The target is an actinomycete bleomycin resistance protein, which protects its host by sequestering the antibiotic. Its site centres on the strand from S55 to Y60, with R35, V38, Y94, I96, R110 and a helix bearing L67 and M70 nearby.

Target sequence: MPSNDLAATLEFYERLGFENAGADHSKWNYLIIRRGTVHLHFYLDADVDPLTTASSCYLYTDDADALYAMWQAIGVPTDPSTGSRLQAPVDTEYGIREFALIDPSGNLIRVGSPPLV

Starting design: LSEELLDKFREILRKELRERGLNPDDYTIVVTEEPEEDGNFSITLEAIRKDSGEPVLILHIHRMKIN

Here is the predicted structure of the unmutated complex.
Amino acid sequence: MPSNDLAATLEFYERLGFENAGADHSKWNYLIIRRGTVHLHFYLDADVDPLTTASSCYLYTDDADALYAMWQAIGVPTDPSTGSRLQAPVDTEYGIREFALIDPSGNLIRVGSPPLV
Amino acid sequence: LSEELLDKFREILRKELRERGLNPDDYTIVVTEEPEEDGNFSITLEAIRKDSGEPVLILHIHRMKIN
Repeated sequence: MPSNDLAATLEFYERLGFENAGADHSKWNYLIIRRGTVHLHFYLDADVDPLTTASSCYLYTDDADALYAMWQAIGVPTDPSTGSRLQAPVDTEYGIREFALIDPSGNLIRVGSPPLV
Repeated sequence: LSEELLDKFREILRKELRERGLNPDDYTIVVTEEPEEDGNFSITLEAIRKDSGEPVLILHIHRMKIN
């Protein structure tokens, strides 16, 4: 995924329970973060516009509502005027309960789980 | 990783094709599974154009435990 500021990206995801898992991002212009066995990769792109970027990844978890509540409690905003935000869980047409996170570089992270019922 | 769940992930990719104005029936969805680690999975789904063999969309899916 592209990032316009790898240090800011690391700081944001560290609040969400990720940790730096890779090489020195200031030296290699590349960031790897980890939460459990999940690894996310970012490359430096100083020209990425966080308001228009369409990069995405998908995380599948046991309980999307629980994870959403944890990240909301940390203080991730829900205001669409900010570069980074949460979008509340919904039951999708493809049968997954899903929420979205937009990171500081505008990357879309979708998080899904089995429906509650 | 059940076949029912995998079919849901395929539908995500088909929905993304439709959102781009593409006909999902023109594409083959190729699934690649990474080796399991401690009950987790990593999956790549690629929408490949049937007439050219060119990939147009790639969806990376990771299982993440909450704890």

This 67-residue minibinder pairs its third strand with the target's strand, while its first helix lies across target Y58, Y60 and Y94. Structures and outcomes alike are computed, with no assay behind them. Each variant is compared with the template, the best design so far, and edits always name binder residues.

## Variant 1

With F9Y+K15N+L59M, the binder is predicted to hold the target far less firmly. In the template, F9 rests on target Y60 and I96, K15 meets target E93 and Y94, and binder L59 makes little contact. The variant has no reliable placement, so the cause cannot be traced.

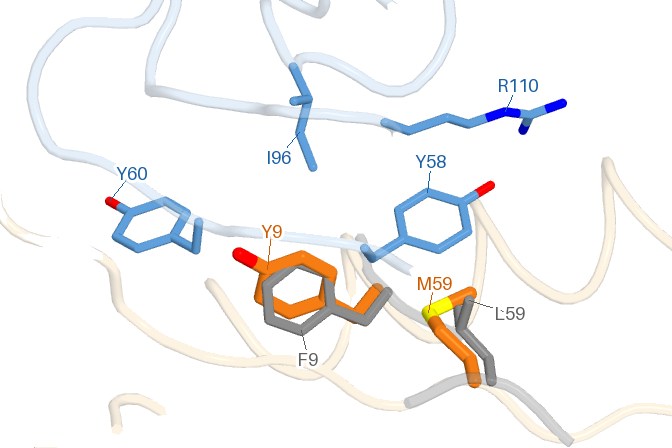
F9Y and L59M near target Y58, Y60, I96 and R110, with old side chains gray, new ones orange and target residues blue, as in all close-ups. Dashes in these pictures mark polar contacts in a single prediction; some don't hold up in repeat predictions, and the text doesn't count them.

## Variant 2

M64E weakens predicted binding. Methionine lies against target R35, V38 and L59. Glutamate forms a salt bridge with R35 but leaves L59, and binder K65 and I66 lose their backbone hydrogen bonds to R35. The ion pair probably cannot repay placing a charge in a largely nonpolar pocket.

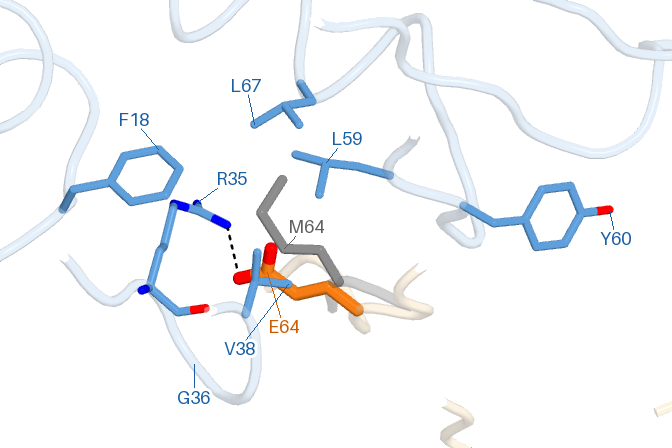
M64E among target R35, V38 and L59.

## Variant 3

K8R+D25E+M64F, compared with the template, is predicted to preserve affinity. R8 keeps the hydrogen bond to the backbone of target G95, and position 25 stays off the interface. F64 additionally reaches target F18, L67 and W71, suggesting room for a ring, but there is no net gain and the template stands.

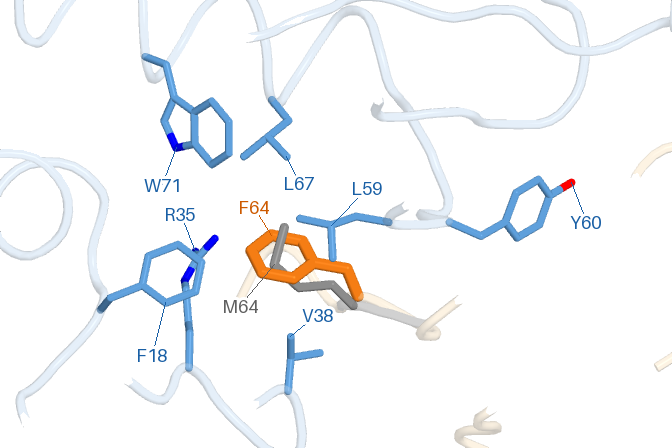
M64F among target F18, V38, L59, L67 and W71.

## Variant 4

For K15Y+E16D, the model expects binding to rise, and both edits enter the template. Y15 meets target E93 and Y94 as lysine did, D16 keeps the salt bridge to target R110, and binder I12 gains contact with target I96. A ring may cover Y94 better, though neither edit is tested alone.

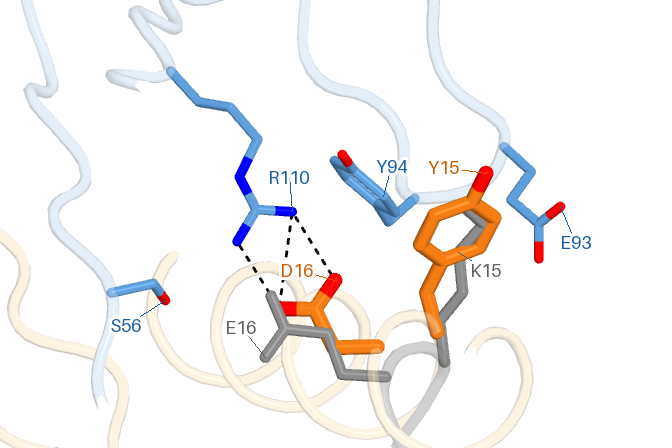
K15Y and E16D beside target E93, Y94 and R110.

## Variant 5

The sequence containing F41W+I61A+R63K is predicted to bind more tightly and becomes the template. W41 offers target Y60 a broader ring, K63 retains the salt bridge to target D62, and A61 largely withdraws from target Y58, which binder F9 now reaches. Other contacts are lost, including two with target I96, so the gain has no clear source.

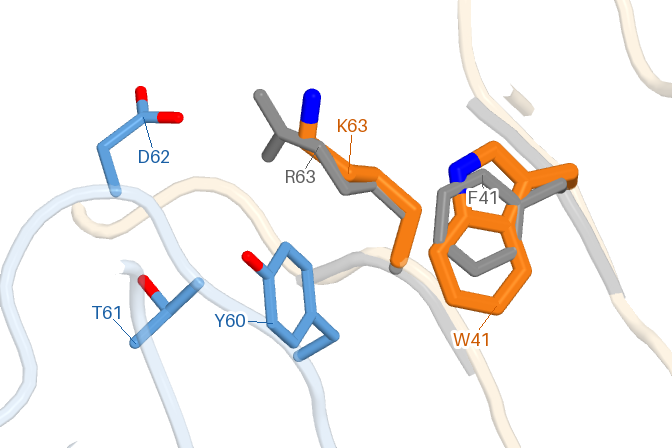
R63K and F41W near target Y60 and D62.

## Variant 6

With N40F, the binder is expected to hold the target more firmly, and the edit is carried forward. A hydrogen bond to target T37 gives way to packing against it, while binder I66 gains contact with target D62. Covering the threonine is plausibly worth more than a polar bond that competes with water.

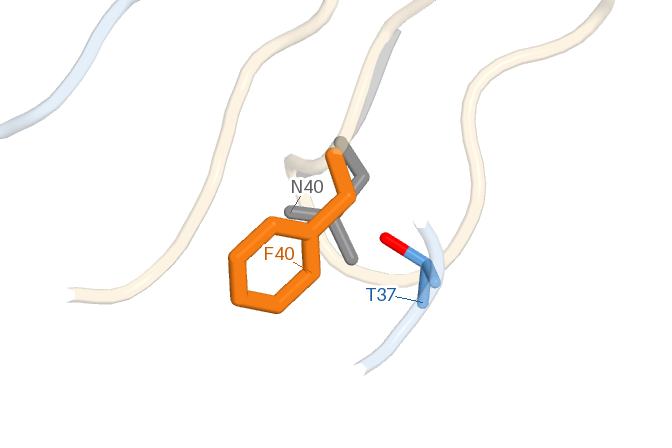
N40F beside target T37.

## Variant 7

F40H+L59H+K63L greatly weakens predicted binding. The edits replace the side chains that pack against target T37 and S56 and remove the charge paired with target D62. Any of these could matter, but the complex is too uncertain to interpret.

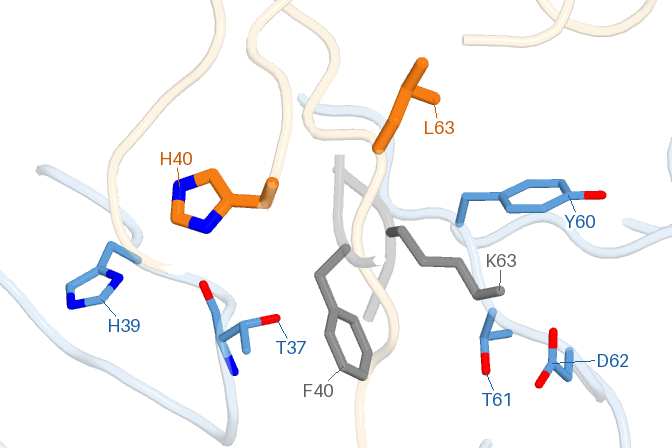
K63L and F40H near target T37, Y60 and D62.

## Variant 8

L5F+D16W+H60V is predicted to reduce affinity sharply relative to the template. F5 still touches target Y60, and V60 keeps the strand's backbone bonds. W16 lies against target S56 and R110 but cannot form aspartate's salt bridge. That loss is a likely contributor, although it is not isolated.

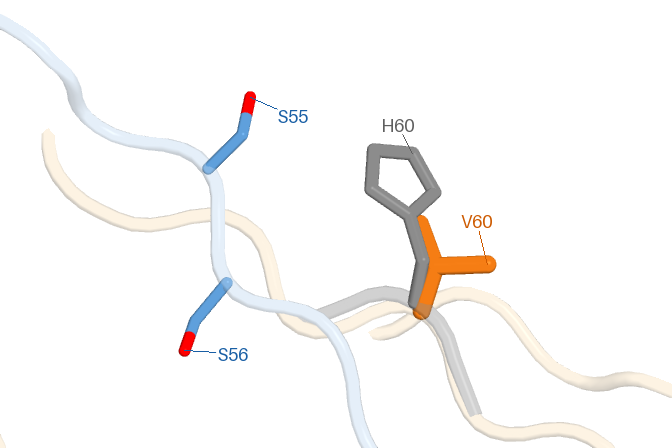
H60V beside target S55 and S56.

## Variant 9

For R18Y, the model expects binding to hold, and the template is unchanged. Arginine forms a salt bridge with target E93, whereas tyrosine finds no lasting partner. This ion pair appears dispensable, as exposed ones often are.

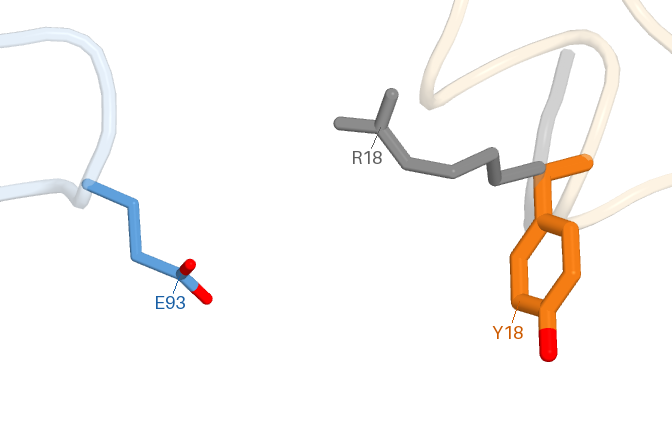
R18Y near target E93.

## Variant 10

The sequence containing I58V is predicted to bind about as tightly as the template and is not adopted. Both residues bond to target A54 and S56 through the backbone, which probably explains why one carbon matters so little.

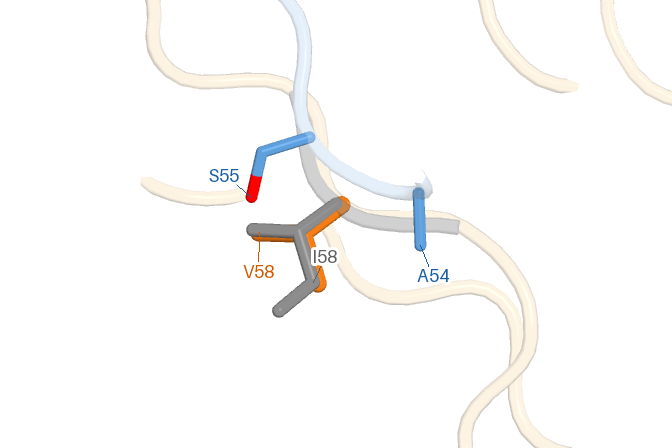
I58V beside target A54 and S55.

## Variant 11

With R20Y+F40M+L59F, the modelled binder holds the target less firmly. Y20 loses arginine's hydrogen bond to the backbone of target T53, M40 only grazes target T37, and F59 contacts target Y58 in place of S56. The loss may be shared among them.

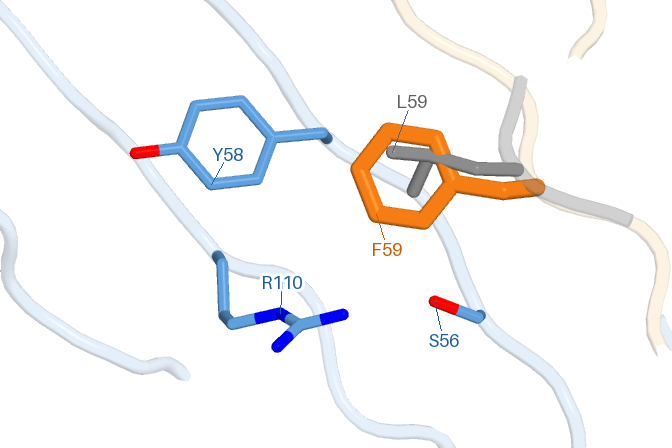
L59F near target S56, Y58 and R110.

## Variant 12

I12G+I58L+M64F severely weakens predicted binding. Glycine gives up isoleucine's packing against target Y58 and most of that against Y94, and may destabilise the helix. L58 loses the backbone bond to target A54. F64, still beside target V38 and L59, was tolerated in variant 3, so suspicion falls on the other two edits.

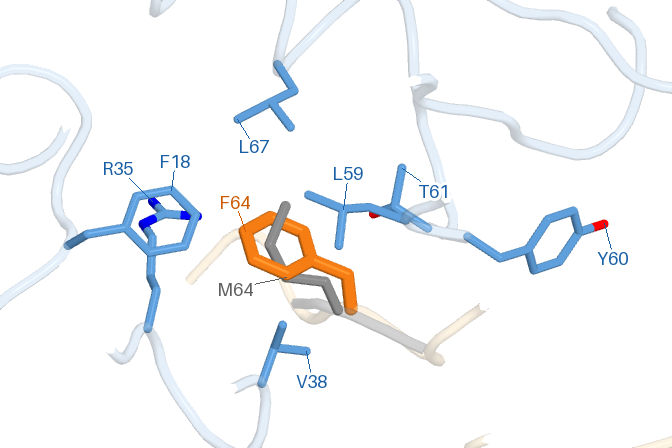
M64F among target R35, V38, L59 and L67.

## Variant 13

Compared with the template, R20W+L59R+I66M is predicted to reduce affinity greatly. W20 loses the bond to target T53, and M66 shifts from target M70 toward A66 and L67. R59 bonds to target S56 but brings a positive charge close to target R110. Repulsion there may explain why binder I58 loses both backbone bonds to the target.

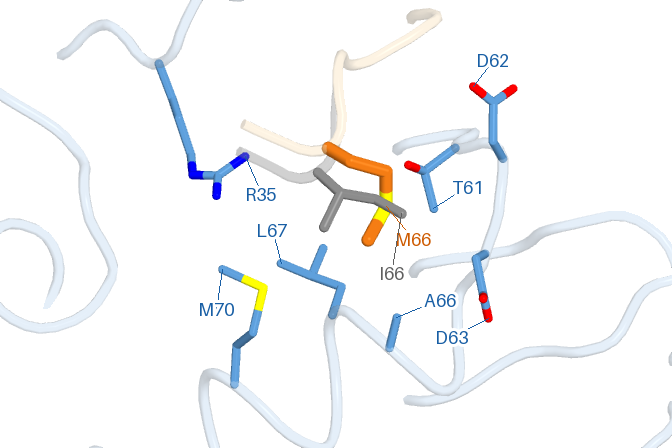
I66M near target D63, A66, L67 and M70.

## Variant 14

For Y15L+K65R+I66L, the model expects binding to rise, and all three edits join the template. L15 keeps contact with target Y94 but not E93, and R65 retains the backbone bond to target R35. L66 trades target D62 and M70 for A66 and L67. Leucine may suit that nonpolar patch, but a similar shift accompanied the loss in variant 13, so credit remains shared.

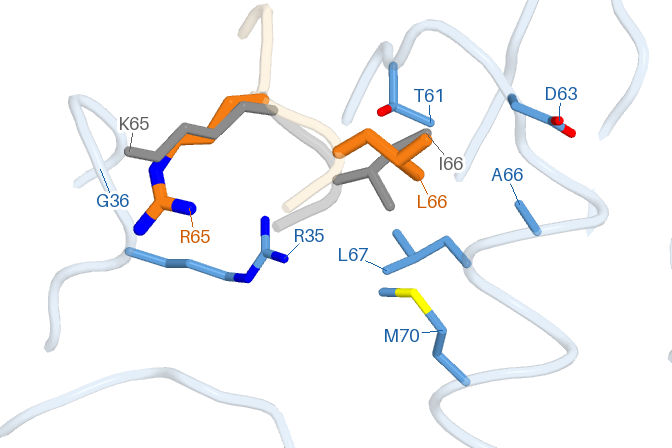
I66L and K65R near target R35, A66 and L67.

## Variant 15

The sequence containing R65Y is predicted to bind more loosely. Tyrosine lies against target D62, the backbone bond to target R35 disappears, and binder L66 leaves target A66. Variant 3 lost the same bond without penalty, so the displaced tail or the missing positive charge may also matter.

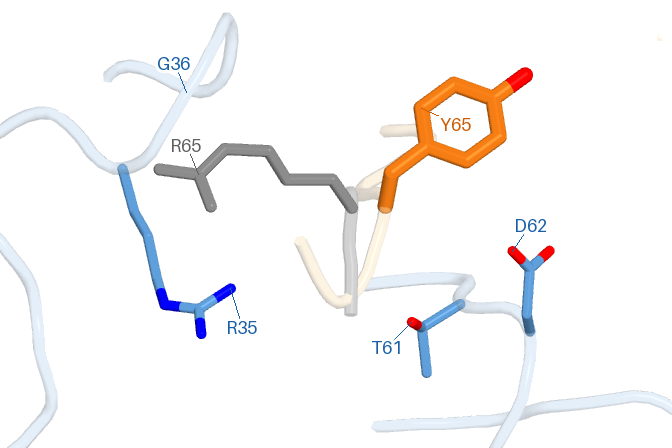
R65Y near target R35 and D62.

## Variant 16

With I12W+K63W, the binder is expected to hold the target far less firmly. Tryptophan may crowd the space I12 fills between target Y58 and Y94, and W63 cannot replace lysine's salt bridge to target D62. No dependable structure emerges to test either idea.

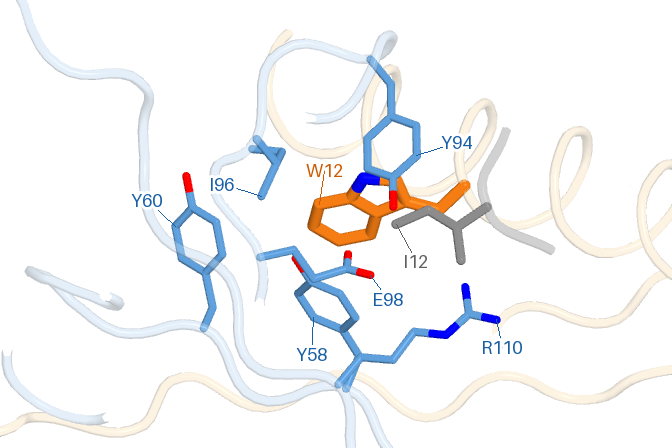
I12W near target Y58, Y60, Y94 and I96.

## Variant 17

I12V+F40M+I58V has essentially no effect on predicted binding, so the template stays. V12 still meets target Y58 and Y94, M40 covers target T37, and V58 keeps its backbone bonds while adding contact with target S55. These nonpolar replacements seem to do the same work as their predecessors.

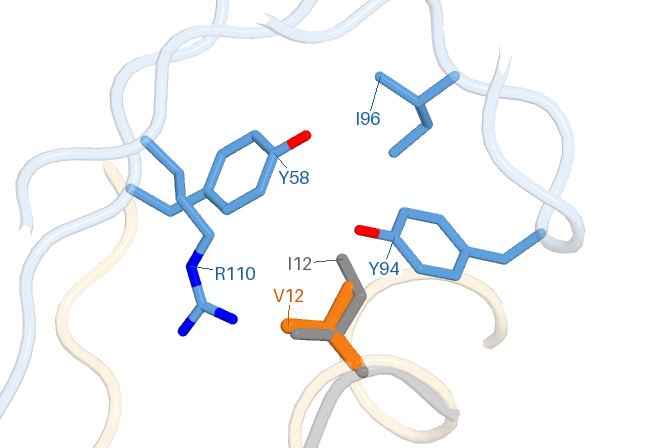
I12V near target Y58, Y94, I96 and R110.

## Variant 18

I12V alone is predicted to preserve the template's affinity and is not retained. Valine maintains the packing against target Y58 and Y94, suggesting that either branched side chain fits.

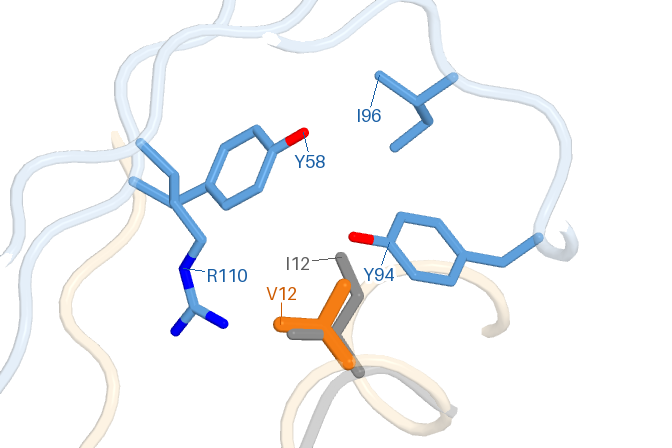
I12V beside target Y58 and Y94.

## The resulting design

The best design is variant 14, which carries K15L+E16D+N40F+F41W+I61A+R63K+K65R+I66L relative to the start. It is predicted to bind far better than the starting design, with a confidently modelled interface.

Final design: LSEELLDKFREILRLDLRERGLNPDDYTIVVTEEPEEDGFWSITLEAIRKDSGEPVLILHAHKMRLN

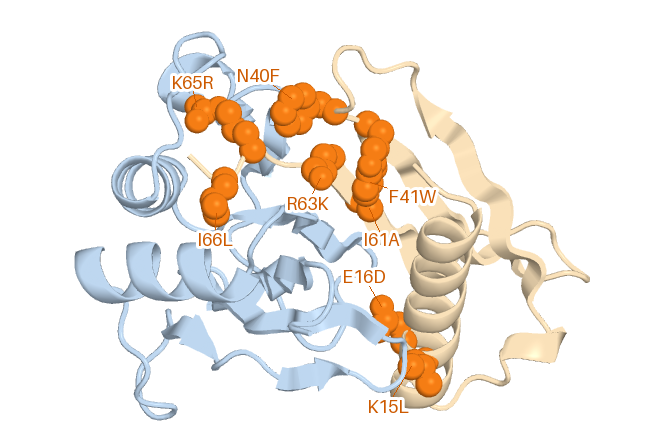
The final complex, with the target pale blue, the binder pale orange and side chains that differ from the start as orange spheres.

## What the target asks of a binder

The predictions favor a strand whose backbone, at binder positions 58, 60, 62 and 64, pairs with target A54, S56, Y58 and Y60. Around it, binder L5, F9, L15 and W41 cover the target's tyrosines, with isoleucine or valine at 12 between Y58 and Y94. Position 40 suits phenylalanine or methionine against target T37, position 64 a nonpolar side chain against target V38 and L59, and position 66 leucine against target A66 and L67.

The favored designs also keep an acid at 16 facing target R110, a base at 63 facing target D62, and arginine at 20 bonded to target T53, whereas the salt bridge from 18 is optional. The clearest edits to avoid are glutamate at 64 and tyrosine at 65, each unfavorable alone. Glycine or tryptophan at 12, loss of the charge at 16 or 63, and every tested replacement of binder L59 also accompany weaker predicted binding, though only in combination with other edits.